# Substitutions in a minibinder designed against a Rieske protein

A loop histidine, directly following a proline and a tryptophan, was the most distinctive residue of the site examined here. The target was a Rieske (2Fe-2S) protein from Pseudomonadota, or possibly one domain of it, and the binder was an 89-residue miniprotein. All structures and binding outcomes below came from computational predictions of the interface and were not tested experimentally.

Target sequence: MKEILLADFDEIPERGRKIFSVEGVQVGIFRIDDQIYAWRNTCPHQGGPVCQGKLMRAVEERLDDQHRSLGVHFIEGSLNIICPWHGYEFDVRTGRYAGAADLHLIPQPHQVREGKIYVSIDD

Starting binder sequence: GKEYVVRILFRDIETDKQKPSPLEPGDENYKEIDLEEILGKEFVEKLKKMSKEEAKKFLDKNFDFIYERLKKKYNENAKYTLNILVLKV

Here is the predicted structure of the unmutated complex.
Amino acid sequence: MKEILLADFDEIPERGRKIFSVEGVQVGIFRIDDQIYAWRNTCPHQGGPVCQGKLMRAVEERLDDQHRSLGVHFIEGSLNIICPWHGYEFDVRTGRYAGAADLHLIPQPHQVREGKIYVSIDD
Amino acid sequence: GKEYVVRILFRDIETDKQKPSPLEPGDENYKEIDLEEILGKEFVEKLKKMSKEEAKKFLDKNFDFIYERLKKKYNENAKYTLNILVLKV
């Protein structure tokens, strides 16, 4: 693996992302609460450009003690990326698909040092 | 009865405003879905016989089928997010 300087931390918008091409690989760099999350721009479903999709809060349904719906609510502080091809929705922090399947974004090894973002790419 | 509820949220991602919760029936981006009409009686009858965990896997396995049927019902040219929630109980 070799390490490549990709960007300054401050280039990445809070609760947003930037997409970079590096050594033939497209990566999405996301920033949430000053933390960096890095994912391959390849949807695990069928290879769509998942990191180019819309960012939205996650949703949950809340139930009362009798298991009746209290409605569907946005989860504050959450952020999901939605693949533009088939609408698959993934948690940006964990990479996990929002549904039941064992499906997740492809992680991109990275480090943040002295306000710079580095990615690790296979030689 | 069964110990779970299936909730389908099919939202147009170009027009969906991220309003404070909860999402209300009647919101243009909150579609109330008749599962039998969209997916057929046989599909729904299989689902009713499943445990919660089986239903999650079954619905996820059929995600593309459900997504395409819903797009055809509303607008094939729009972009949507589909949340299939298998909740309680």
């Amino acid at each position: 693996m070799k390490e490549i300087l990709l960007a300054d931390f401050d280039e990445i918008p809070e609760r947003g992302r930037k997409i970079f091409s590096v050594e033939g690989v497209q990566v999405g760099i996301f920033r949430i609460d000053d933390q960096i999350y890095a994912w391959r721009n390849t949807c695990p479903h069928q290879g769509g450009p998942v990191c180019q999709g819309k960012l939205m809060r996650a949703v949950e349904e809340r139930l009362d003690d009798q298991h009746r719906s209290l409605g569907v609510h946005f989860i504050e502080g959450s952020l999901n990326i939605i693949c533009p091809w088939h609408g698959y929705e993934f948690d940006v922090r964990t990479g996990r698909y929002a549904g039941a399947a064992d499906l997740h974004l492809i992680p991109q090894p990275h480090q943040v040092r002295e306000g710079k973002i580095y990615v690790s790419i296979d030689d | 009865g069964k110990e779970y509820v299936v909730r389908i949220l099919f939202r147009d991602i170009e027009t969906d405003k991220q309003k404070p919760s909860p999402l209300e029936p009647g919101d243009e981006n909150y579609k109330e879905i008749d599962l039998e009409e969209i997916l057929g009686k046989e599909f729904v009858e299989k689902l009713k016989k499943m445990s919660k965990e089986e239903a999650k896997k079954f619905l996820d396995k059929n995600f593309d089928f459900i997504y395409e049927r819903l797009k055809k019902k509303y607008n094939e040219n729009a972009k949507y997010t589909l949340n299939i929630l298998v909740l309680k109980v």

Every substitution was made in the binder. Each variant was built from and compared with the working design, the best sequence up to that point.

(1) Leu9→Trp in strand 1, Phe63→Lys in helix 3 and Lys88→Trp in strand 2 together weakened predicted binding. Neither this variant nor the starting design could be placed reliably on the target, so contacts offered no explanation. The starting sequence remained the working design.

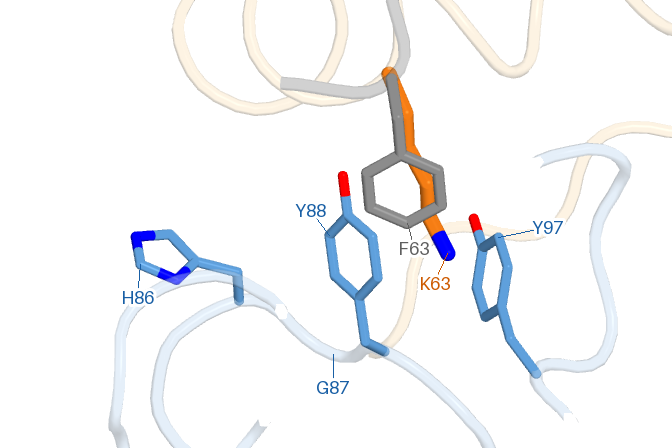
Phe63→Lys, with the old side chain in gray, the new one in orange, and target His86, Gly87, Tyr88 and Tyr97 in blue. Here and below, any dashes link polar atoms that lie close in one sampled model; the text follows the consensus of the predictions, so the two can differ.

(2) Tyr67→Asn in helix 3 was predicted to be harmful and was not kept. It exchanged an aromatic ring for a small polar amide, but the binder's placement was uncertain both before and after, and the loss could not be traced to an interaction.

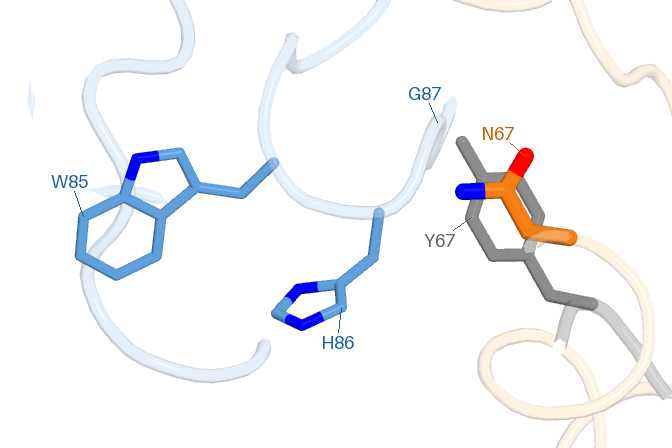
Tyr67→Asn beside target Trp85, His86 and Gly87.

(3) Pro20→Gly in a loop, with Asp60→Glu and Phe63→Tyr in helix 3, gave a large predicted gain. The binder now took a well-defined position. Its Glu60 hydrogen-bonded to target Tyr97 and the backbone of Ala100, and rested against both and Gly99. Binder Tyr63 lay against target Tyr88 and hydrogen-bonded to the target backbone at His86 and Gly87, whereas binder Gly20 had no consistent contact. The longer reach of glutamate and the added hydroxyl of tyrosine plausibly anchored the helix, although no substitution was tested alone. All three entered the working design.

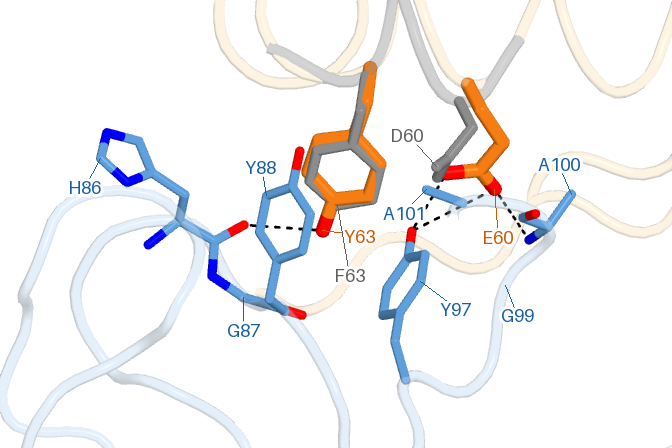
Asp60→Glu and Phe63→Tyr among target His86, Gly87, Tyr88, Tyr97 and Ala100.

(4) With Tyr67→Phe, the binder was predicted to bind more tightly. Either ring sat against target His86, so removing the hydroxyl preserved the contact, and binder Thr81 gained one with target Glu89. The hydroxyl had shown no hydrogen bond to the target, which suggested that a plain nonpolar ring suited this spot better. Phe67 was carried forward.

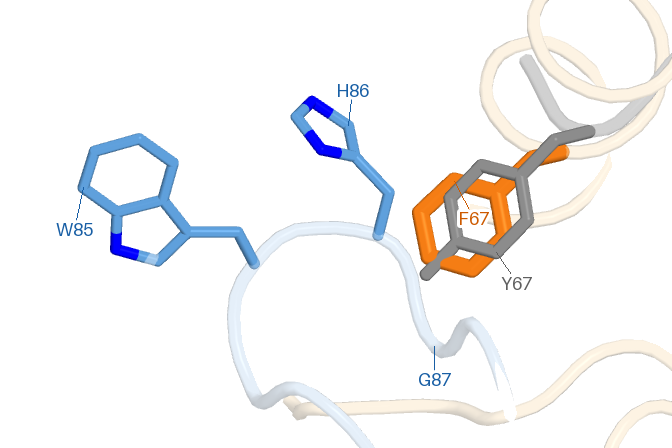
Tyr67→Phe with target Trp85, His86 and Gly87.

(5) Glu60→Gln made predicted binding stronger. Glutamine kept the contacts with target Tyr97, Ala100 and Ala101 and added a hydrogen bond to target Tyr88. An amide can donate as well as accept hydrogen bonds and is less costly to bury than a carboxylate, either of which could have helped. Nearby, binder Tyr63 came against target His86, and binder Asp64 formed a hydrogen bond to target Gln46. Gln60 joined the working design.

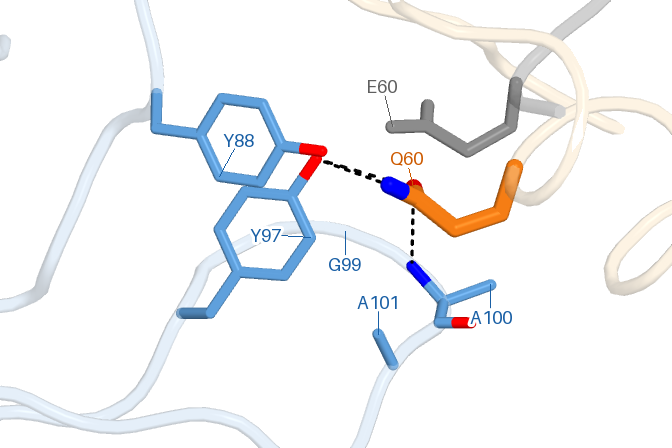
Glu60→Gln beside target Tyr88, Tyr97, Ala100 and Ala101.

(6) Ile33→Leu in a loop, Gln60→Glu in helix 3 and Leu87→Arg in strand 2 produced a predicted loss and were discarded. Position 33 had no stable target contact with either residue. Binder Leu87 had leaned on target Glu61 and Leu63; arginine retained Leu63, formed a salt bridge with Glu61 and hydrogen-bonded to the target backbone at His67. However, binder Glu60 lacked the bond to target Tyr88, and binder Arg11, Thr81 and Val89 lost packing contacts. Undoing the previous gain probably contributed, and the effect of Arg87 alone remained unknown.

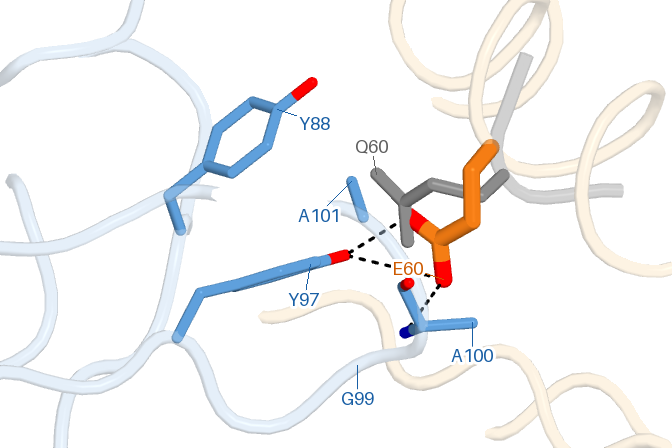
Gln60→Glu beside target Tyr88, Tyr97, Gly99 and Ala100.

(7) Predicted binding was much weaker after Tyr80→Asp in strand 2. The tyrosine had only grazed target His86 and Gly87, yet the variant had no reliable binding position. Such light contact did not explain the loss. The ring may have supported the binder's own fold, and aspartate is generally a poor strand former. Tyr80 was retained.

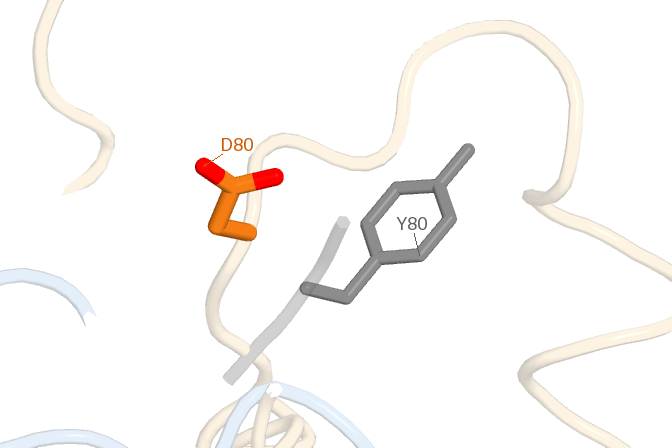
Tyr80→Asp overlaid on the working design's pose, with no target residue near enough to draw.

(8) Leu9→Phe in strand 1 gave a variant predicted to bind more weakly. Both side chains touched target Val72, so the contacts did not account for the difference. A rigid ring may have fitted this small hydrophobic patch less well than leucine, which stayed.

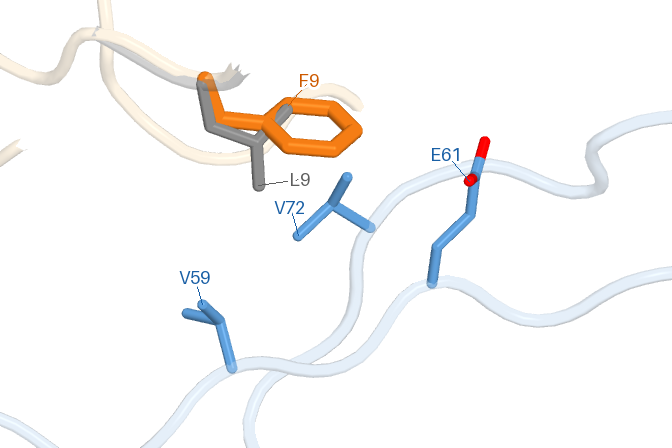
Leu9→Phe near target Val59, Glu61 and Val72.

(9) Phe67→Ala in helix 3, Asn83→Asp in strand 2 and Val89→Ile at the C terminus caused a large predicted loss. The original residues had respectively contacted target His86, hydrogen-bonded to target Glu89 and touched target His67. The variant could not be docked with confidence. Alanine removed the ring, and aspartate would have put one negative charge beside another. Either might have been damaging, but the three effects could not be separated, and none of the substitutions was kept.

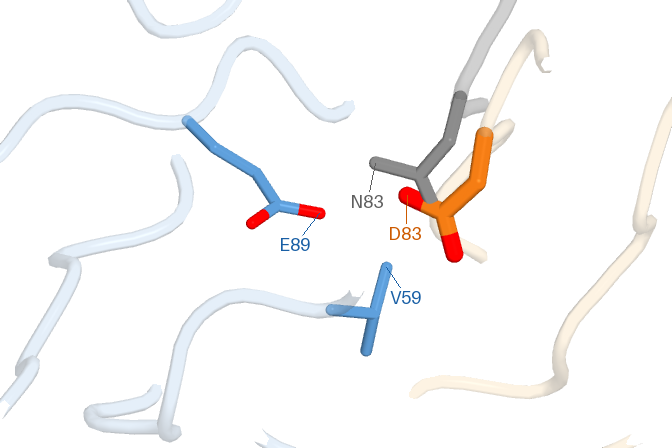
Asn83→Asp overlaid on the working design's pose, with target Val59 and Glu89.

(10) Asp16→Glu in a loop was predicted to be harmless, with no clear benefit. Aspartate had rested on target Met56, which the longer glutamate only brushed. Binder Lys17 picked up contact with that methionine and a hydrogen bond to the backbone of target Leu55. Binder Val5 also reached target His67, while binder Leu87 left target Glu61. These exchanges appeared to balance, and the working design kept Asp16.

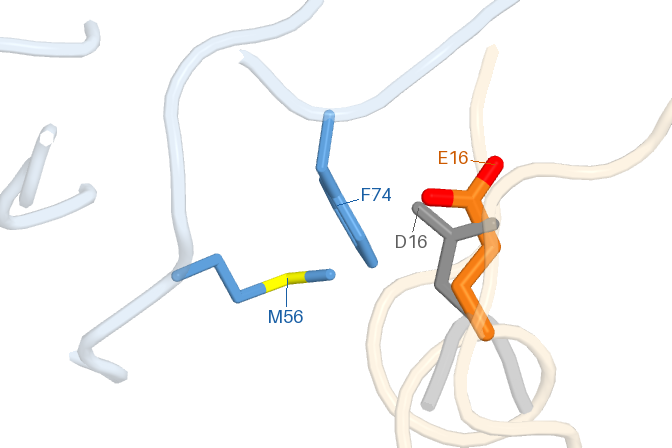
Asp16→Glu near target Met56 and Phe74.

(11) Arg7→Met in strand 1, Glu14→Lys in a loop and Val89→Tyr at the C terminus made predicted binding far weaker. Binder Arg7 had formed a salt bridge with target Glu61, whereas methionine merely skimmed target Val72. Position 14 lost its faint contact with target Lys54, and position 89 no longer held against target His67. The whole binder shifted, and its Asp64 lost the hydrogen bond to target Gln46. The missing salt bridge was a plausible but unisolated cause. The variant was set aside.

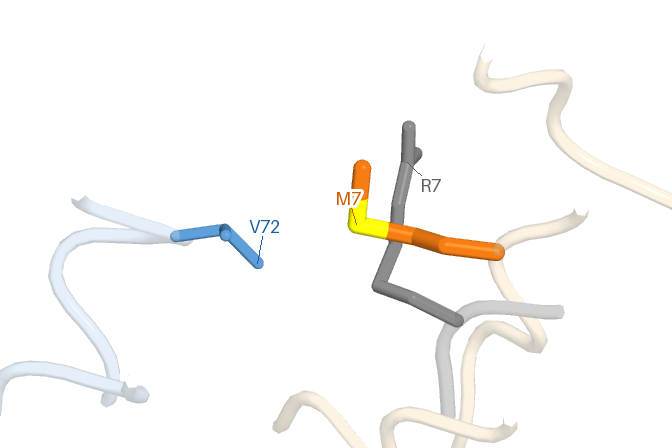
Arg7→Met near target Val72, with the earlier binder overlaid on the variant's pose.

(12) Ser21→Thr in a loop, with Gln60→Phe and Asp64→Lys in helix 3, was predicted to be very harmful. No dependable complex emerged. Binder Ser21 had scarcely touched target Phe74, but Gln60 had hydrogen-bonded to target Tyr88, Tyr97 and Ala100, and binder Asp64 to target His45 and Gln46. Phenylalanine could not supply the amide's bonds and lysine reversed a charge, making the helix substitutions the likelier causes. None was adopted.

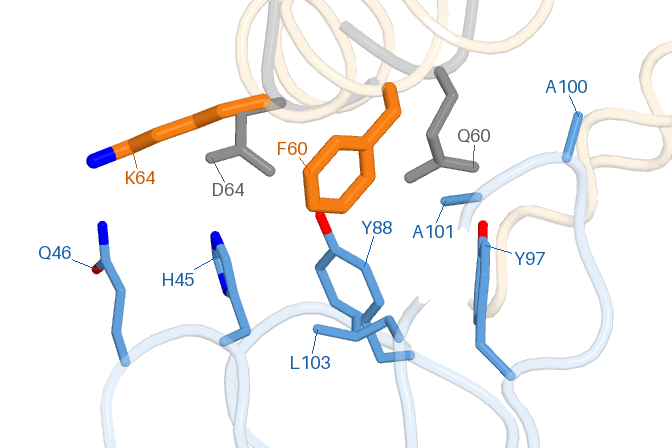
Gln60→Phe and Asp64→Lys among target His45, Gln46, Tyr88, Tyr97 and Ala100.

(13) The Gln60→Val variant was predicted to bind much more weakly. Valine touched only target Ala101, forfeiting the hydrogen bonds to target Tyr88, Tyr97 and Ala100. Binder Arg7, Leu9 and Thr81 also lost packing contacts. New interactions, including a backbone hydrogen bond between binder Leu82 and target Gly87, did not compensate. This single substitution suggested that position 60 needed both length and a polar tip, and glutamine was retained.

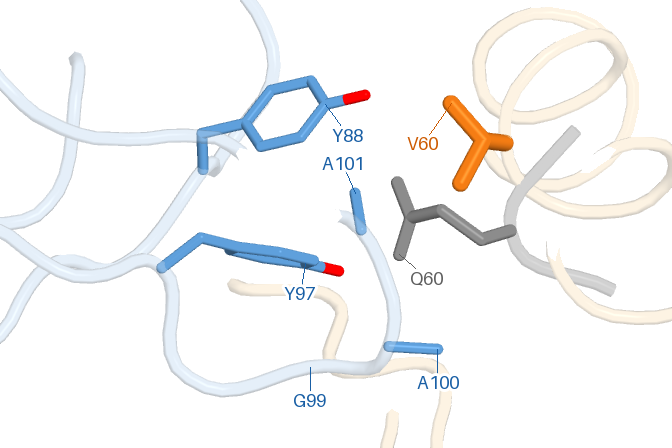
Gln60→Val beside target Tyr88, Tyr97, Ala100 and Ala101.

(14) Arg11→Ile in strand 1 left predicted binding essentially unchanged. Isoleucine gave up the salt bridge with target Glu89 but still lay against target Val59. Binder Tyr30 gained contact with target Val72, while binder Ile13, Pro22 and Leu87 lost some packing. The charge therefore seemed dispensable, with arginine perhaps serving mainly through its hydrocarbon stem. The working design kept Arg11.

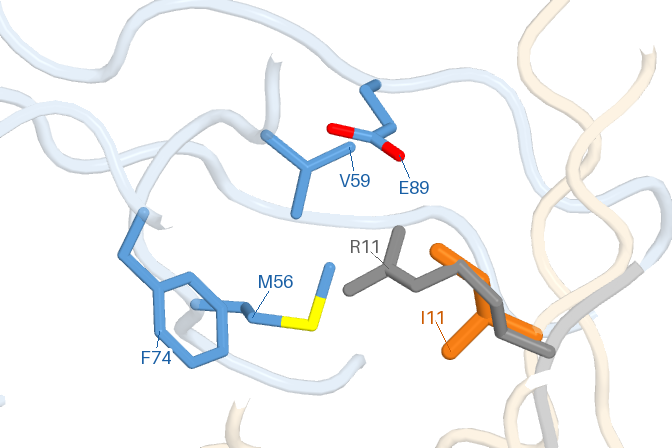
Arg11→Ile among target Met56, Val59, Phe74 and Glu89.

(15) Arg11→Asn led to a large predicted loss and was not carried forward. The binder no longer settled into a credible position. Short, polar asparagine probably could neither cover target Val59, as arginine and isoleucine had, nor replace the salt bridge with target Glu89. Taken together, the three residues pointed to a need for aliphatic surface at position 11.

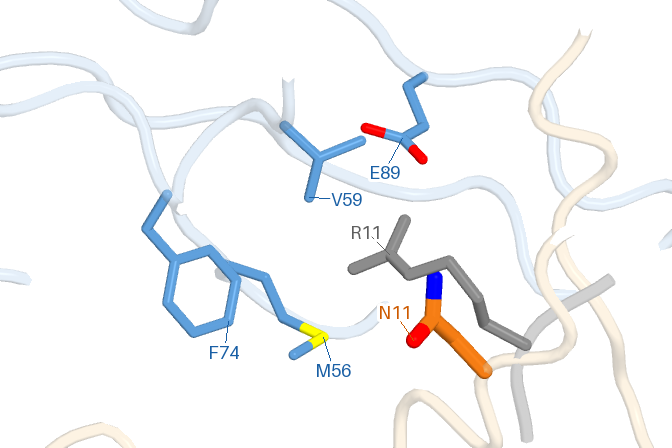
Arg11→Asn overlaid on the working design's pose, with target Met56, Val59, Phe74 and Glu89.

(16) Predicted binding was weaker with Leu85→Val in strand 2. Leucine had just reached target Glu61, whereas valine made no lasting contact, and binder Leu87 also lost its hold on that glutamate. Although valine generally favors strands, side-chain reach seemed to matter more here. Leu85 stayed.

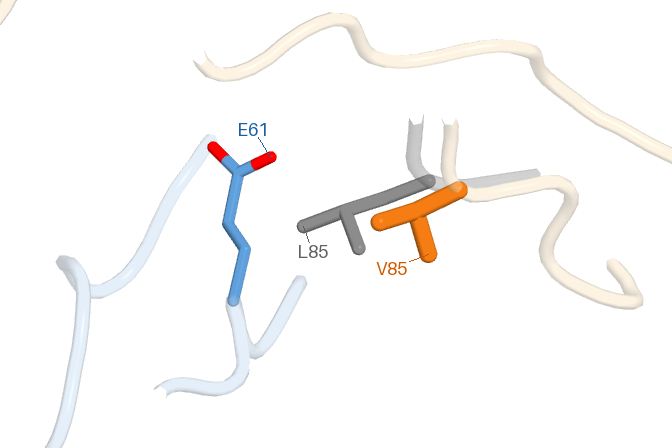
Leu85→Val near target Glu61.

(17) Glu3→Met and Ser21→Glu in loops, with Leu82→Ile in strand 2, were predicted to be strongly harmful and were dropped. The variant's placement was uncertain, which the earlier contacts did little to explain. Binder Glu3 had no regular target partner, and binder Ser21 and Leu82 had only brushed target Phe74 and Gly87, respectively. A disturbance of the binder's own packing was possible.

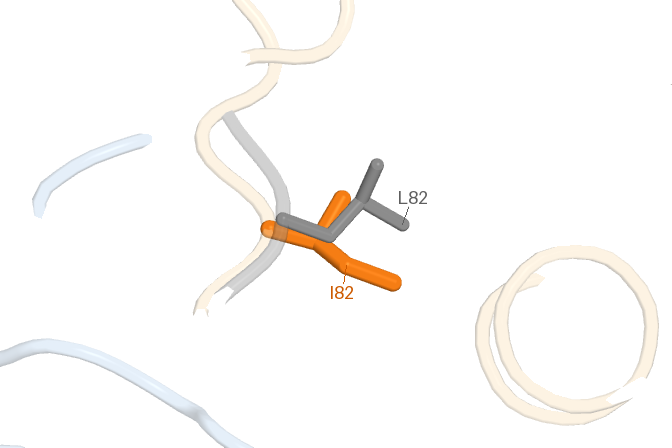
Leu82→Ile, with no target residue near enough to draw.

(18) Asn83→Ala in strand 2 greatly weakened predicted binding. It removed the amide that had hydrogen-bonded to target Glu89, and no well-defined complex remained. Unlike variant 9, this one isolated position 83, and both results were consistent with a need for a hydrogen-bond donor facing that carboxylate. Asn83 was retained.

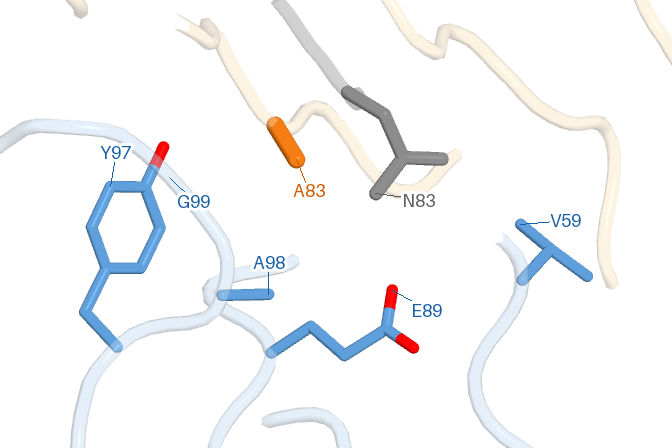
Asn83→Ala near target Val59, Glu89 and Tyr97.

(19) Lys17→Glu in a loop brought a predicted loss and was not kept. Neither residue contacted the target consistently, so the charge reversal presumably acted indirectly. Binder Asp16 gained a salt bridge with target Lys54, but binder Asp64 lost its hydrogen bond to target Gln46, and binder Thr81 no longer packed against target Gly87 and Glu89.

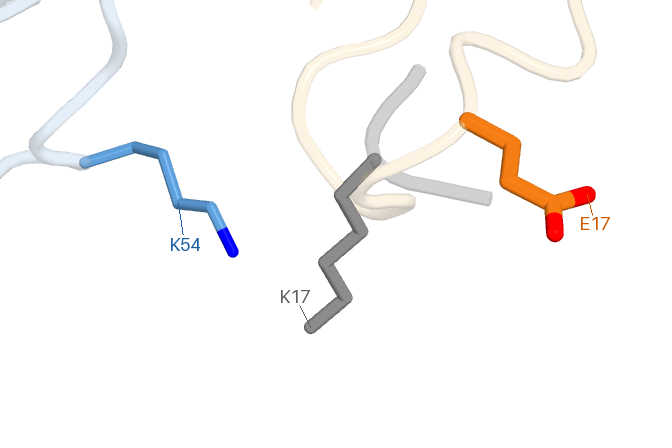
Lys17→Glu near target Lys54.

The best design overall was variant 5, which differed from the start by Pro20→Gly, Asp60→Gln, Phe63→Tyr and Tyr67→Phe. Its predicted binding was far stronger than that of the starting design, and its interface was modelled with confidence.

Final binder sequence: GKEYVVRILFRDIETDKQKGSPLEPGDENYKEIDLEEILGKEFVEKLKKMSKEEAKKFLQKNYDFIFERLKKKYNENAKYTLNILVLKV

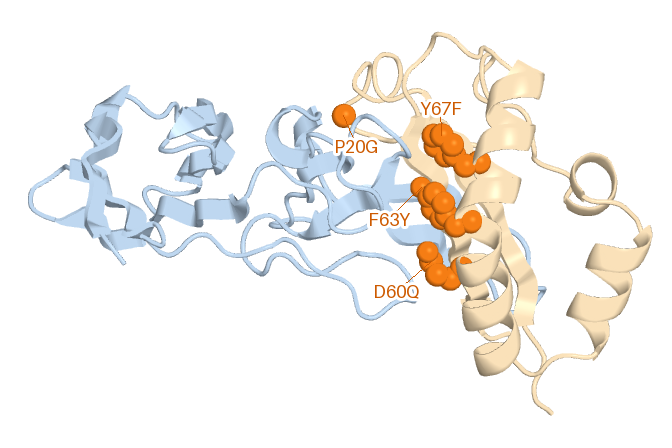
The final complex, with the target in pale blue, the binder in pale orange and the side chains that differ from the start as orange spheres.

The predictions favored a binder that met this target with one helix and two strands. On helix 3, they preferred a long, neutral amide at position 60 for target Tyr88, Tyr97 and Ala100, and a nonpolar ring at position 67 against target His86. Binder Tyr63 hydrogen-bonded to the target backbone and binder Asp64 to target His45 and Gln46, although neither was varied alone. On the strands, the predictions favored a hydrogen-bond donor at position 83 for target Glu89, aliphatic bulk at position 11 over target Val59, and leucine at positions 9 and 85. Further modelled support came from binder Arg7 paired with target Glu61, and from binder Thr81 bonded to target Gly87 and Glu89.

The predictions disfavored a charged or hydrophobic replacement for binder Gln60, a short polar residue at position 11, removal of the amide at position 83, and acidic residues at positions 17 and 80. They also argued against treating lightly contacting positions as free to change, or accepting a new salt bridge at the expense of the hydrogen bonds made by helix 3.